Reshaping an antibody Fv against a PqqD family protein

The target is a PqqD family protein from a Dermatophilaceae bacterium, or possibly one domain of it. The site spans a strand-and-loop segment from Val16 onward, a strand running into a helix, and neighbouring helices joined by a glycine-rich loop.

All structures and binding outcomes here are computational predictions, not measurements.

Target sequence: MTDPVVTATEVADALVGDDGAVVLVVSGGQHHVLRLSLLGQAIREIAATGVPMSRLTDELVGRFGGAGADPAADVVALVNQLESAGLVRVDG

Starting antibody Fv: VH: EVQLQQSGPELVKPGASVKISCKASGYTFTKSKMNWMKQSPEKSLEWIGEINPKTGVTTDNQKFKAKATLTVDKSSSTAYMQLKSLTSEDSAVYYCARGELLYWGQGTSVTVSS VL: DIVLTQSPASLAVSLGQRATISCRASESLKGVDGNYLQWYQQKPGQPPKVLIYAALFRISGVPARFSGSGSGTDFSLNIHPVEEDDIAMYFCQQGVQLPLTFGGGTKLEIK

Predicted structure:
Amino acid sequence: MTDPVVTATEVADALVGDDGAVVLVVSGGQHHVLRLSLLGQAIREIAATGVPMSRLTDELVGRFGGAGADPAADVVALVNQLESAGLVRVDG
Amino acid sequence: EVQLQQSGPELVKPGASVKISCKASGYTFTKSKMNWMKQSPEKSLEWIGEINPKTGVTTDNQKFKAKATLTVDKSSSTAYMQLKSLTSEDSAVYYCARGELLYWGQGTSVTVSS
Amino acid sequence: DIVLTQSPASLAVSLGQRATISCRASESLKGVDGNYLQWYQQKPGQPPKVLIYAALFRISGVPARFSGSGSGTDFSLNIHPVEEDDIAMYFCQQGVQLPLTFGGGTKLEIK
Repeated sequence: MTDPVVTATEVADALVGDDGAVVLVVSGGQHHVLRLSLLGQAIREIAATGVPMSRLTDELVGRFGGAGADPAADVVALVNQLESAGLVRVDG
Repeated sequence: EVQLQQSGPELVKPGASVKISCKASGYTFTKSKMNWMKQSPEKSLEWIGEINPKTGVTTDNQKFKAKATLTVDKSSSTAYMQLKSLTSEDSAVYYCARGELLYWGQGTSVTVSS
Repeated sequence: DIVLTQSPASLAVSLGQRATISCRASESLKGVDGNYLQWYQQKPGQPPKVLIYAALFRISGVPARFSGSGSGTDFSLNIHPVEEDDIAMYFCQQGVQLPLTFGGGTKLEIK
């Protein structure tokens, strides 16, 4: 598996708190309000200027403790969900 | 270290009211929502509601809307829950918990006896 | 309201063996950033203690013998190997929508 770079996309607005965030995403001329947990906000913070997927995984494990049997696969799945929501971009 | 220190046990008569406190320390009180839960003997936990301590805005579980009132005092970093018109059904342990429920108070036992 | 159904209601497991606790949700717990499902351990006289965050992530300081799995509506907490300190109640909890709701609990005993 390659080590793609994950970059947080720019959002129209964000209200960031200690419990996660509420972000405003504009898609197709419409505004969408999306709720992020601590996990989603942490991913976007770590990836603010771009981060390799392997380093994102290491950082999340450091912050939240160990994940299940395959942390790398779990993080890839999370990143793919965020990409589908327009909250990160994956390059590589 | 995040800590939530709740007020002590309450023994009260039916029809009375009680006010339970939850004093927060180890984090910025206004940056996390405060939640309240009820745990009856041999029952699962039930969410009562949440309060945004910065704005005072609450979101309540409809089941508890007439029973519980949530408030905060920002200057003392303390959240409060008032339970009114108490019946034996209200006898339980009540918990406060921060944000996504990762940090819990020690619990406050309320016993309603005739 | 999202109903969380835990099974079994009680479970007796030999020391060193595997305990598996199921949590099934009446609606998907999946948000844009993962599943909004936590697992808690509660010992008598104590508040719940979080073990697993977002279905999959073990909270720092929680022993590695605890792991979570699942997505959408079907989730599991695994304890392997089971130790005497693991005698407790276990709850799942969803945070995807209000009101927050909890599973009915699973009592773990050593046989």

Binder residues carry H: for the heavy chain or L: for the light chain, target residues have no prefix, and numbering is sequential along each chain. Each variant is built on, and compared with, the best design so far, called the incumbent.

At the start, the heavy chain meets Asp18, Asp19, Ser37 and Leu38. On the light chain, CDR-L1 lies along Arg35 to Gly40, CDR-L2 faces Leu39, Phe64 and the glycine-rich loop, and CDR-L3 reaches Arg35.

1. With H:Lys31Arg and L:Phe57Trp, the modelled interface is likely better than the incumbent's. In CDR-H1, arginine keeps lysine's backbone hydrogen bond and packing with Asp18, and its guanidinium adds a salt bridge. In CDR-L2, phenylalanine lay against Leu39, Phe64, Ala67 and Leu78. Tryptophan gives up Leu78 but also reaches Leu60, Val61 and Val75, suggesting that this hydrophobic pocket has room for a larger ring. Either swap could be responsible, and both are carried forward.

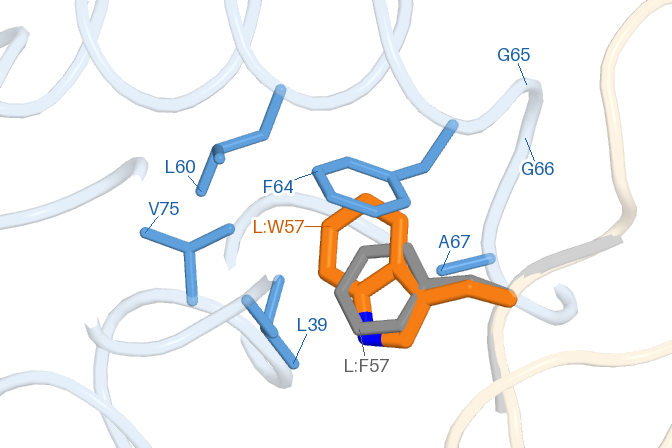
L:Phe57Trp near Leu39, Leu60, Phe64, Ala67 and Val75, with the old side chain gray, the new one orange and target residues blue. In every panel, a dashed line is a polar contact in that particular model; the description keeps to bonds found in a majority of the models.

2. L:Tyr53Thr, L:Trp57Leu and L:Arg58Tyr are predicted to render the binder far less potent than the incumbent. The framework residue L:Tyr53 hydrogen-bonded to the Leu38 backbone and touched Phe64, L:Trp57 filled the pocket, and L:Arg58 paired backbones with Gly66. The variant cannot be placed reliably on the target, so its new contacts are unknown. Removing both aromatic rings beside Phe64 is a plausible cause, and the incumbent stays.

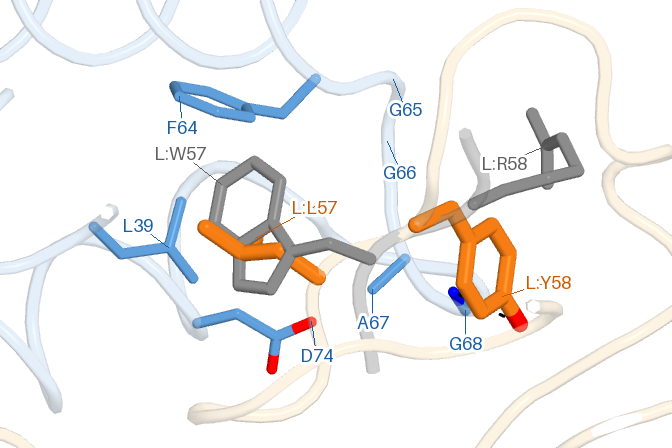
L:Trp57Leu and L:Arg58Tyr near Leu39, Phe64, Gly66 and Ala67.

3. The computed affinity of the L:Lys30Leu variant, set against the incumbent, comes out ahead. This CDR-L1 position only grazes Gln81, whether as lysine or as leucine, and elsewhere L:Tyr53 stops packing against Leu38. The swap removes a positive charge at the edge of the interface, but the contacts do not explain the gain. L:Leu30 joins the incumbent.

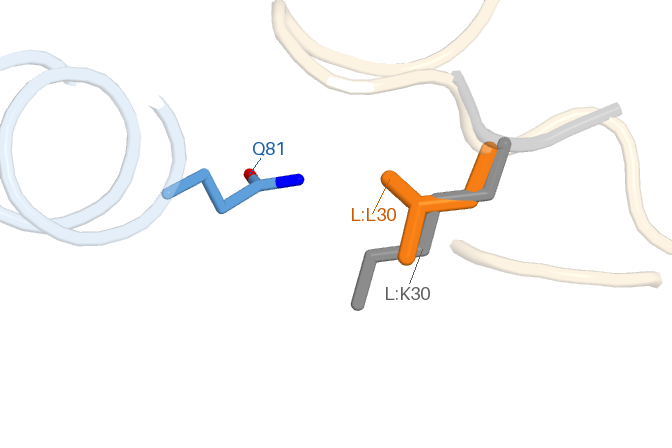
L:Lys30Leu beside Gln81.

4. With the incumbent as the baseline, L:Asp33Asn and L:Tyr36Ile sharply lower predicted affinity. Both sit in CDR-L1. Aspartate hydrogen-bonded to Ser37 and the Gly40 backbone at the start of a helix, where exposed amide groups generally suit a negative charge. Neutral asparagine keeps Ser37 but trades Gly40 for the Arg35 backbone. Isoleucine loses tyrosine's packing against Arg35 and its hydrogen bond to Ser37, which it now only brushes. CDR-L3 also loses its hydrogen bonds to Arg35, and H:Lys33 comes close to that like charge. The disturbance seems to spread beyond the swapped residues, and neither swap is kept.

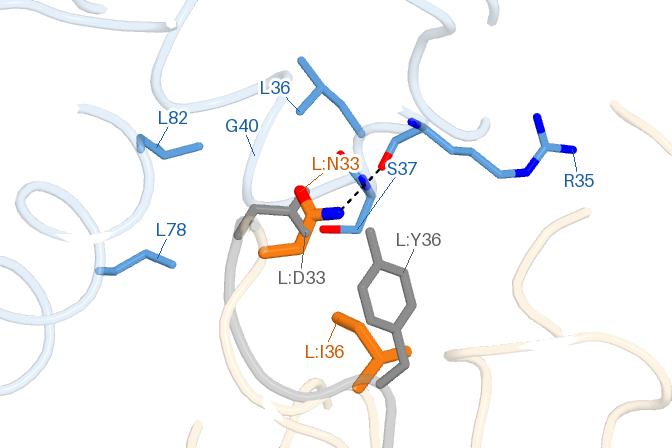
L:Asp33Asn and L:Tyr36Ile near Arg35, Leu36, Ser37 and Gly40.

5. Flagging L:Ser60Tyr: in the model, it is probably looser than the incumbent. Serine, at the end of CDR-L2, skims Phe64 and Gly65, and the much larger tyrosine merely skims Phe64. L:Tyr53 gains a hydrogen bond to the Leu39 backbone, so the contacts offer no clear reason for the decline. The added ring finds no real packing, and serine stays.

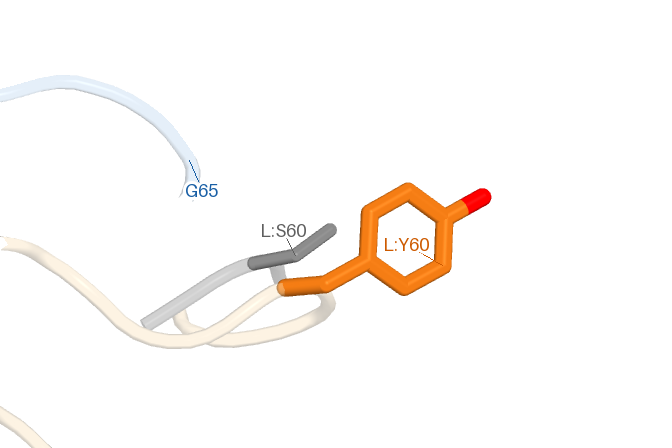
L:Ser60Tyr beside Gly65.

6. The predicted interface for H:Arg31Leu is likely worse than the incumbent's. Leucine preserves the backbone hydrogen bond and packing with Asp18 but cannot form the salt bridge, and neighbouring H:Ser32 loses its hydrogen bond to Asp19. Because this swap stands alone, it supports the inference that the acidic loop prefers arginine's charge to a hydrophobic side chain. Arginine is retained.

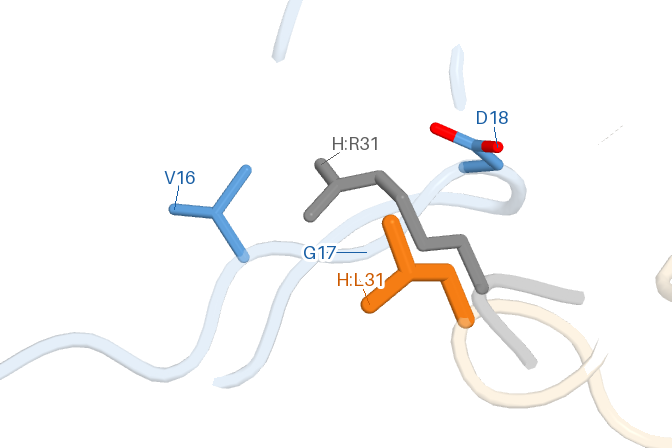
H:Arg31Leu near Val16, Gly17 and Asp18.

7. H:Glu100Ile, L:Asp33Glu and L:Gly95Arg may, by prediction, leave the binder far less potent than the incumbent. H:Glu100 in CDR-H3 hydrogen-bonded to the Leu38 backbone, L:Asp33 to Ser37 and Gly40, and L:Gly95 in CDR-L3 to Arg35. No dependable bound structure emerges. Isoleucine has no side-chain hydrogen-bond acceptor, glutamate lengthens a closely fitted side chain, and arginine brings bulk and like charge toward Arg35. Any of these could do the damage, and all are dropped.

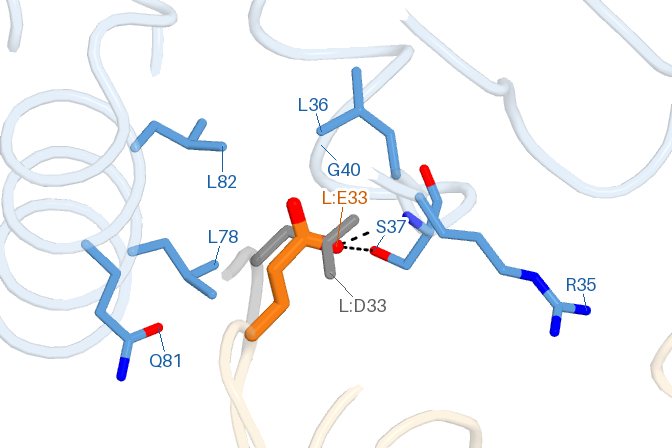
L:Asp33Glu near Arg35, Leu36, Ser37 and Gly40.

8. For L:Tyr36Trp, L:Ile59Leu and L:Leu98Phe, the modelled affinity comes out ahead of the incumbent's. Tryptophan forfeits tyrosine's hydrogen bond to the Ser37 backbone but spreads across Arg35, Leu36 and Ser37. In CDR-L3, phenylalanine settles against Arg35, where leucine had no lasting target contact, while position 59 in CDR-L2 still only grazes Phe64. Aromatic faces suit arginine's long chain and flat, charged tip. That packing may outweigh the losses elsewhere, including the salt bridge from H:Arg98 to Asp18 and the hydrogen bond from L:Asp33 to Gly40. All three swaps go forward, with the credit shared.

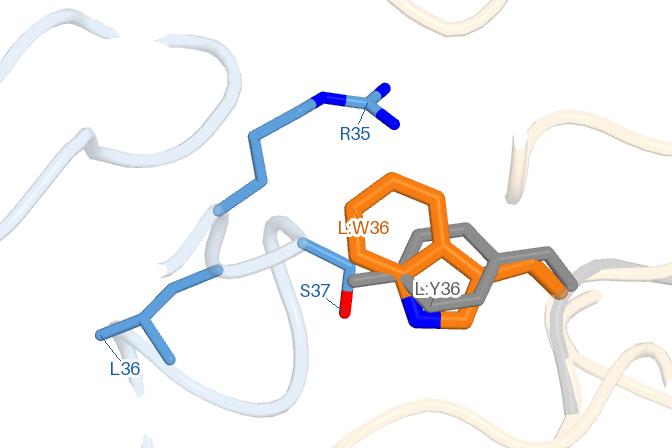
L:Tyr36Trp near Arg35, Leu36 and Ser37.

9. Against the incumbent baseline, L:Leu29Val, L:Leu56Ile and L:Val96Leu raise the expected affinity. Position 29 in CDR-L1 has no persistent target contact before or after. Position 56 in CDR-L2 still rests against Asp74, and position 96 in CDR-L3 keeps its backbone hydrogen bond to Arg35. These conservative swaps may adjust loop shape, but the contacts do not reveal why they help. The variant becomes the incumbent.

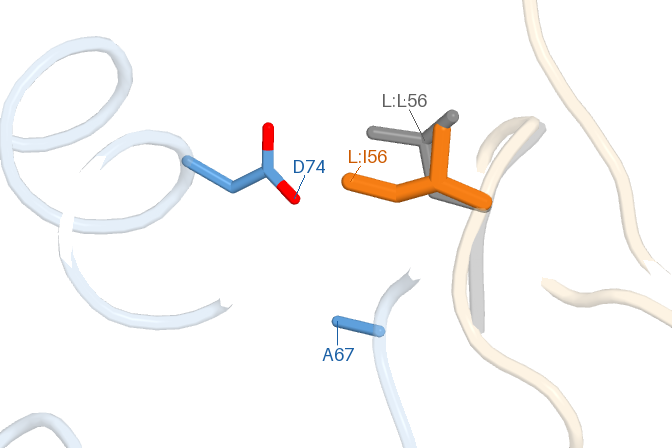
L:Leu56Ile near Ala67 and Asp74.

10. Flagging L:Val29Leu, L:Ile56Leu and L:Leu59Ile: the prediction is that binding is probably looser than the incumbent's. Each swap restores a starting residue. Position 29 remains away from the target and position 56 still meets Asp74. L:Leu59, however, now sits against Phe64 in the incumbent, and isoleucine makes only glancing contact. That loss may contribute, even though H:Ser32 regains its hydrogen bond to Asp19 and H:Glu100 its packing with Leu38. The incumbent stands.

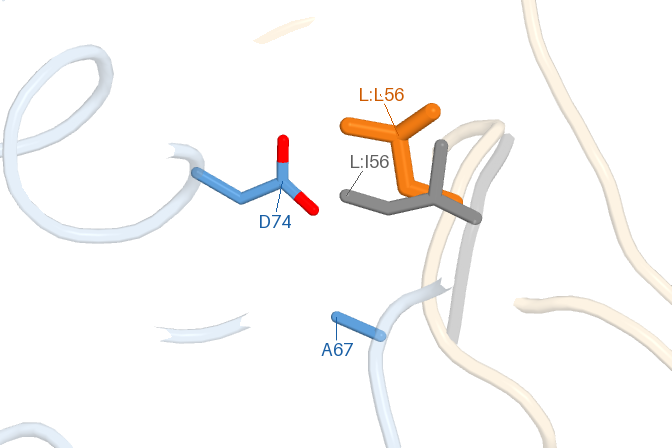
L:Ile56Leu near Ala67 and Asp74.

11. With H:Ser32Met, L:Trp36Leu and L:Arg58Thr, the computed interface is likely far worse than the incumbent's. Methionine in CDR-H1 touches Asp18 and Asp19 more fully than serine did, though a nonpolar side chain is a poor partner for carboxylates. Threonine keeps the backbone hydrogen bond to Gly66. Leucine at 36 holds only Ser37, letting go of Arg35 and Leu36. As with isoleucine in variant 4, losing the ring at this position is a reasonable suspect, although it is not tested alone. None of the swaps is adopted.

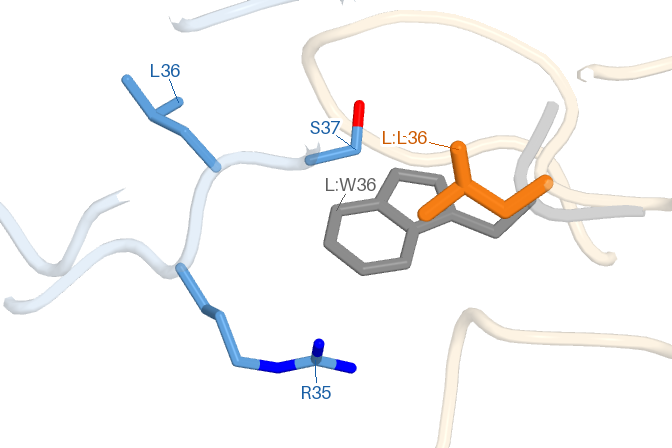
L:Trp36Leu near Arg35, Leu36 and Ser37.

12. L:Tyr53Gln may render the binder far less potent than the incumbent, according to the model. This framework tyrosine does two jobs, hydrogen-bonding to the backbone of Leu38 and Leu39 while packing against Leu39 and Phe64. Glutamine retains only a faint contact with Phe64, and L:Leu59 loses its packing there too. The return of the H:Arg98 salt bridge to Asp18 does not compensate. This single swap suggests that the position needs a ring as well as a polar tip, which also fits the threonine result in variant 2. Tyrosine stays.

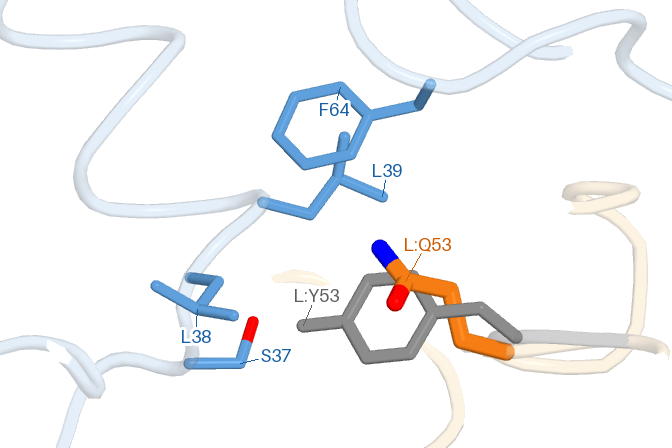
L:Tyr53Gln near Ser37, Leu38, Leu39 and Phe64.

13. The predicted affinity of the L:Ile56Val and L:Leu59Phe variant comes out behind the incumbent's. The shorter valine no longer rests against Asp74, and the position instead forms a backbone hydrogen bond with Gly68. Phenylalanine, despite its size, hardly meets Phe64. Both CDR-L2 positions thus give up side-chain packing, which suggests that fit matters more than bulk here. The incumbent is unchanged.

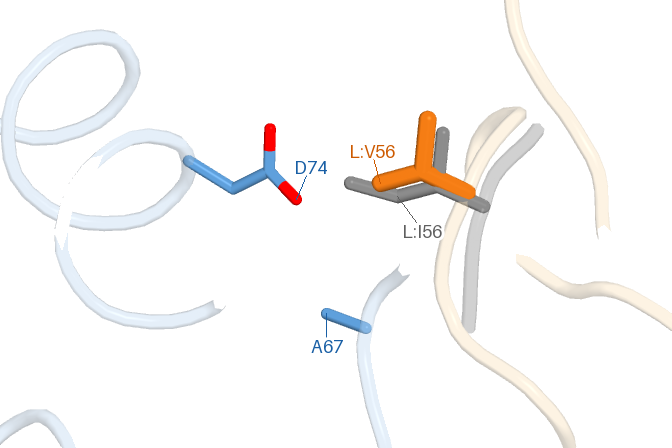
L:Ile56Val near Ala67 and Asp74.

14. Taking the incumbent as the baseline, L:Trp36Tyr, L:Ile56Leu and L:Trp57Phe lower the computed affinity. Tyrosine recovers the hydrogen bond to the Ser37 backbone but loses packing with Arg35 and Leu36, and CDR-L3 loses its backbone hydrogen bonds to Arg35. Leucine still meets Asp74. Phenylalanine keeps Leu39, Phe64 and Ala67 but falls short of Leu60, Val61 and Val75. Read alongside variants 1 and 8, this suggests that the larger rings cover these surfaces better, though the swaps cannot be weighed separately. All three are discarded.

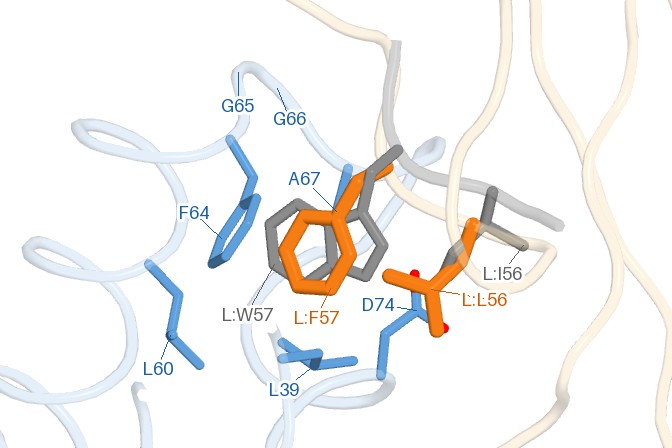
L:Trp57Phe and L:Ile56Leu near Leu39, Leu60, Phe64, Ala67 and Asp74.

15. Flagging H:Gly99Arg, L:Val32Gln and L:Arg58Tyr: modelled binding is probably much looser than the incumbent's. In CDR-H3, glycine only brushed Asp19, whereas arginine hydrogen-bonds to the Asp18 backbone and leans on Leu38. In CDR-L1, glutamine keeps valine's contact with Ala85 and loses Leu87, while gaining Leu36 and a hydrogen bond to the Arg35 backbone. Tyrosine keeps the backbone bond to Gly66 and adds packing there. These mostly added contacts do not account for the drop. A polar group in a hydrophobic patch, or the loss of a flexible glycine, could be costly. The incumbent holds.

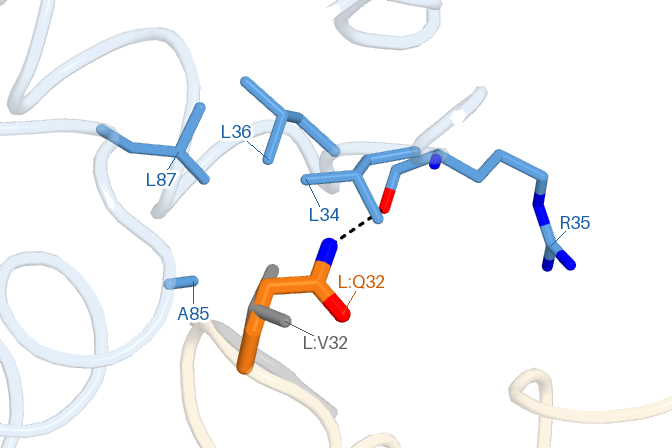
L:Val32Gln near Arg35, Leu36, Ala85 and Leu87.

The best design overall is variant 9, which is predicted to bind far better than the start and has a confidently modelled interface. It carries H:Lys31Arg, L:Leu29Val, L:Lys30Leu, L:Tyr36Trp, L:Leu56Ile, L:Phe57Trp, L:Ile59Leu, L:Val96Leu and L:Leu98Phe.

Final sequence: VH: EVQLQQSGPELVKPGASVKISCKASGYTFTRSKMNWMKQSPEKSLEWIGEINPKTGVTTDNQKFKAKATLTVDKSSSTAYMQLKSLTSEDSAVYYCARGELLYWGQGTSVTVSS VL: DIVLTQSPASLAVSLGQRATISCRASESVLGVDGNWLQWYQQKPGQPPKVLIYAAIWRLSGVPARFSGSGSGTDFSLNIHPVEEDDIAMYFCQQGLQFPLTFGGGTKLEIK

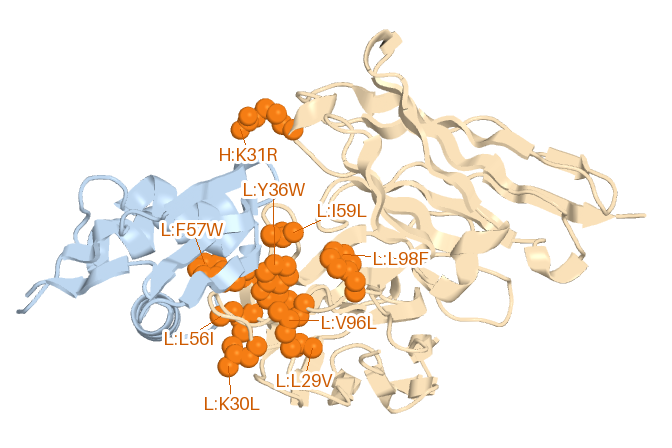
The whole final complex, with the target pale blue, the binder pale orange and the side chains that differ from the start as orange spheres.

The predictions favor a binder that brings aromatic side chains to two areas of this target. On the hydrophobic face around Leu39 and Phe64, L:Tyr53 supplies a ring and backbone-directed hydrogen bonds, L:Trp57 fills the pocket toward Leu60, Val61 and Val75, and L:Leu59 adds packing at the rim. Around Arg35, L:Trp36 and L:Phe98 provide flat surfaces, backed by hydrogen bonds from the CDR-L3 backbone.

Among polar contacts, the favored designs pair H:Arg31 with Asp18 and keep L:Asp33 and H:Glu100 at the helix start by Ser37 and Leu38. They also keep modest aliphatic side chains at L:Val32, against Ala85 and Leu87, and at L:Ile56, against Asp74. Single swaps give the firmest support to L:Tyr53, H:Arg31, L:Leu30 and L:Ser60, and the other preferences rest on swaps made in groups.

The predictions argue against shrinking the rings at light-chain positions 36, 53 and 57, making heavy-chain position 31 hydrophobic, and adding bulk at light-chain positions 59 and 60. Variants that alter L:Asp33 or L:Arg58 also fare badly, though always with other swaps present. Extra contacts alone do not guarantee better predicted binding, so each side chain should match the shape and chemistry of the surface it faces.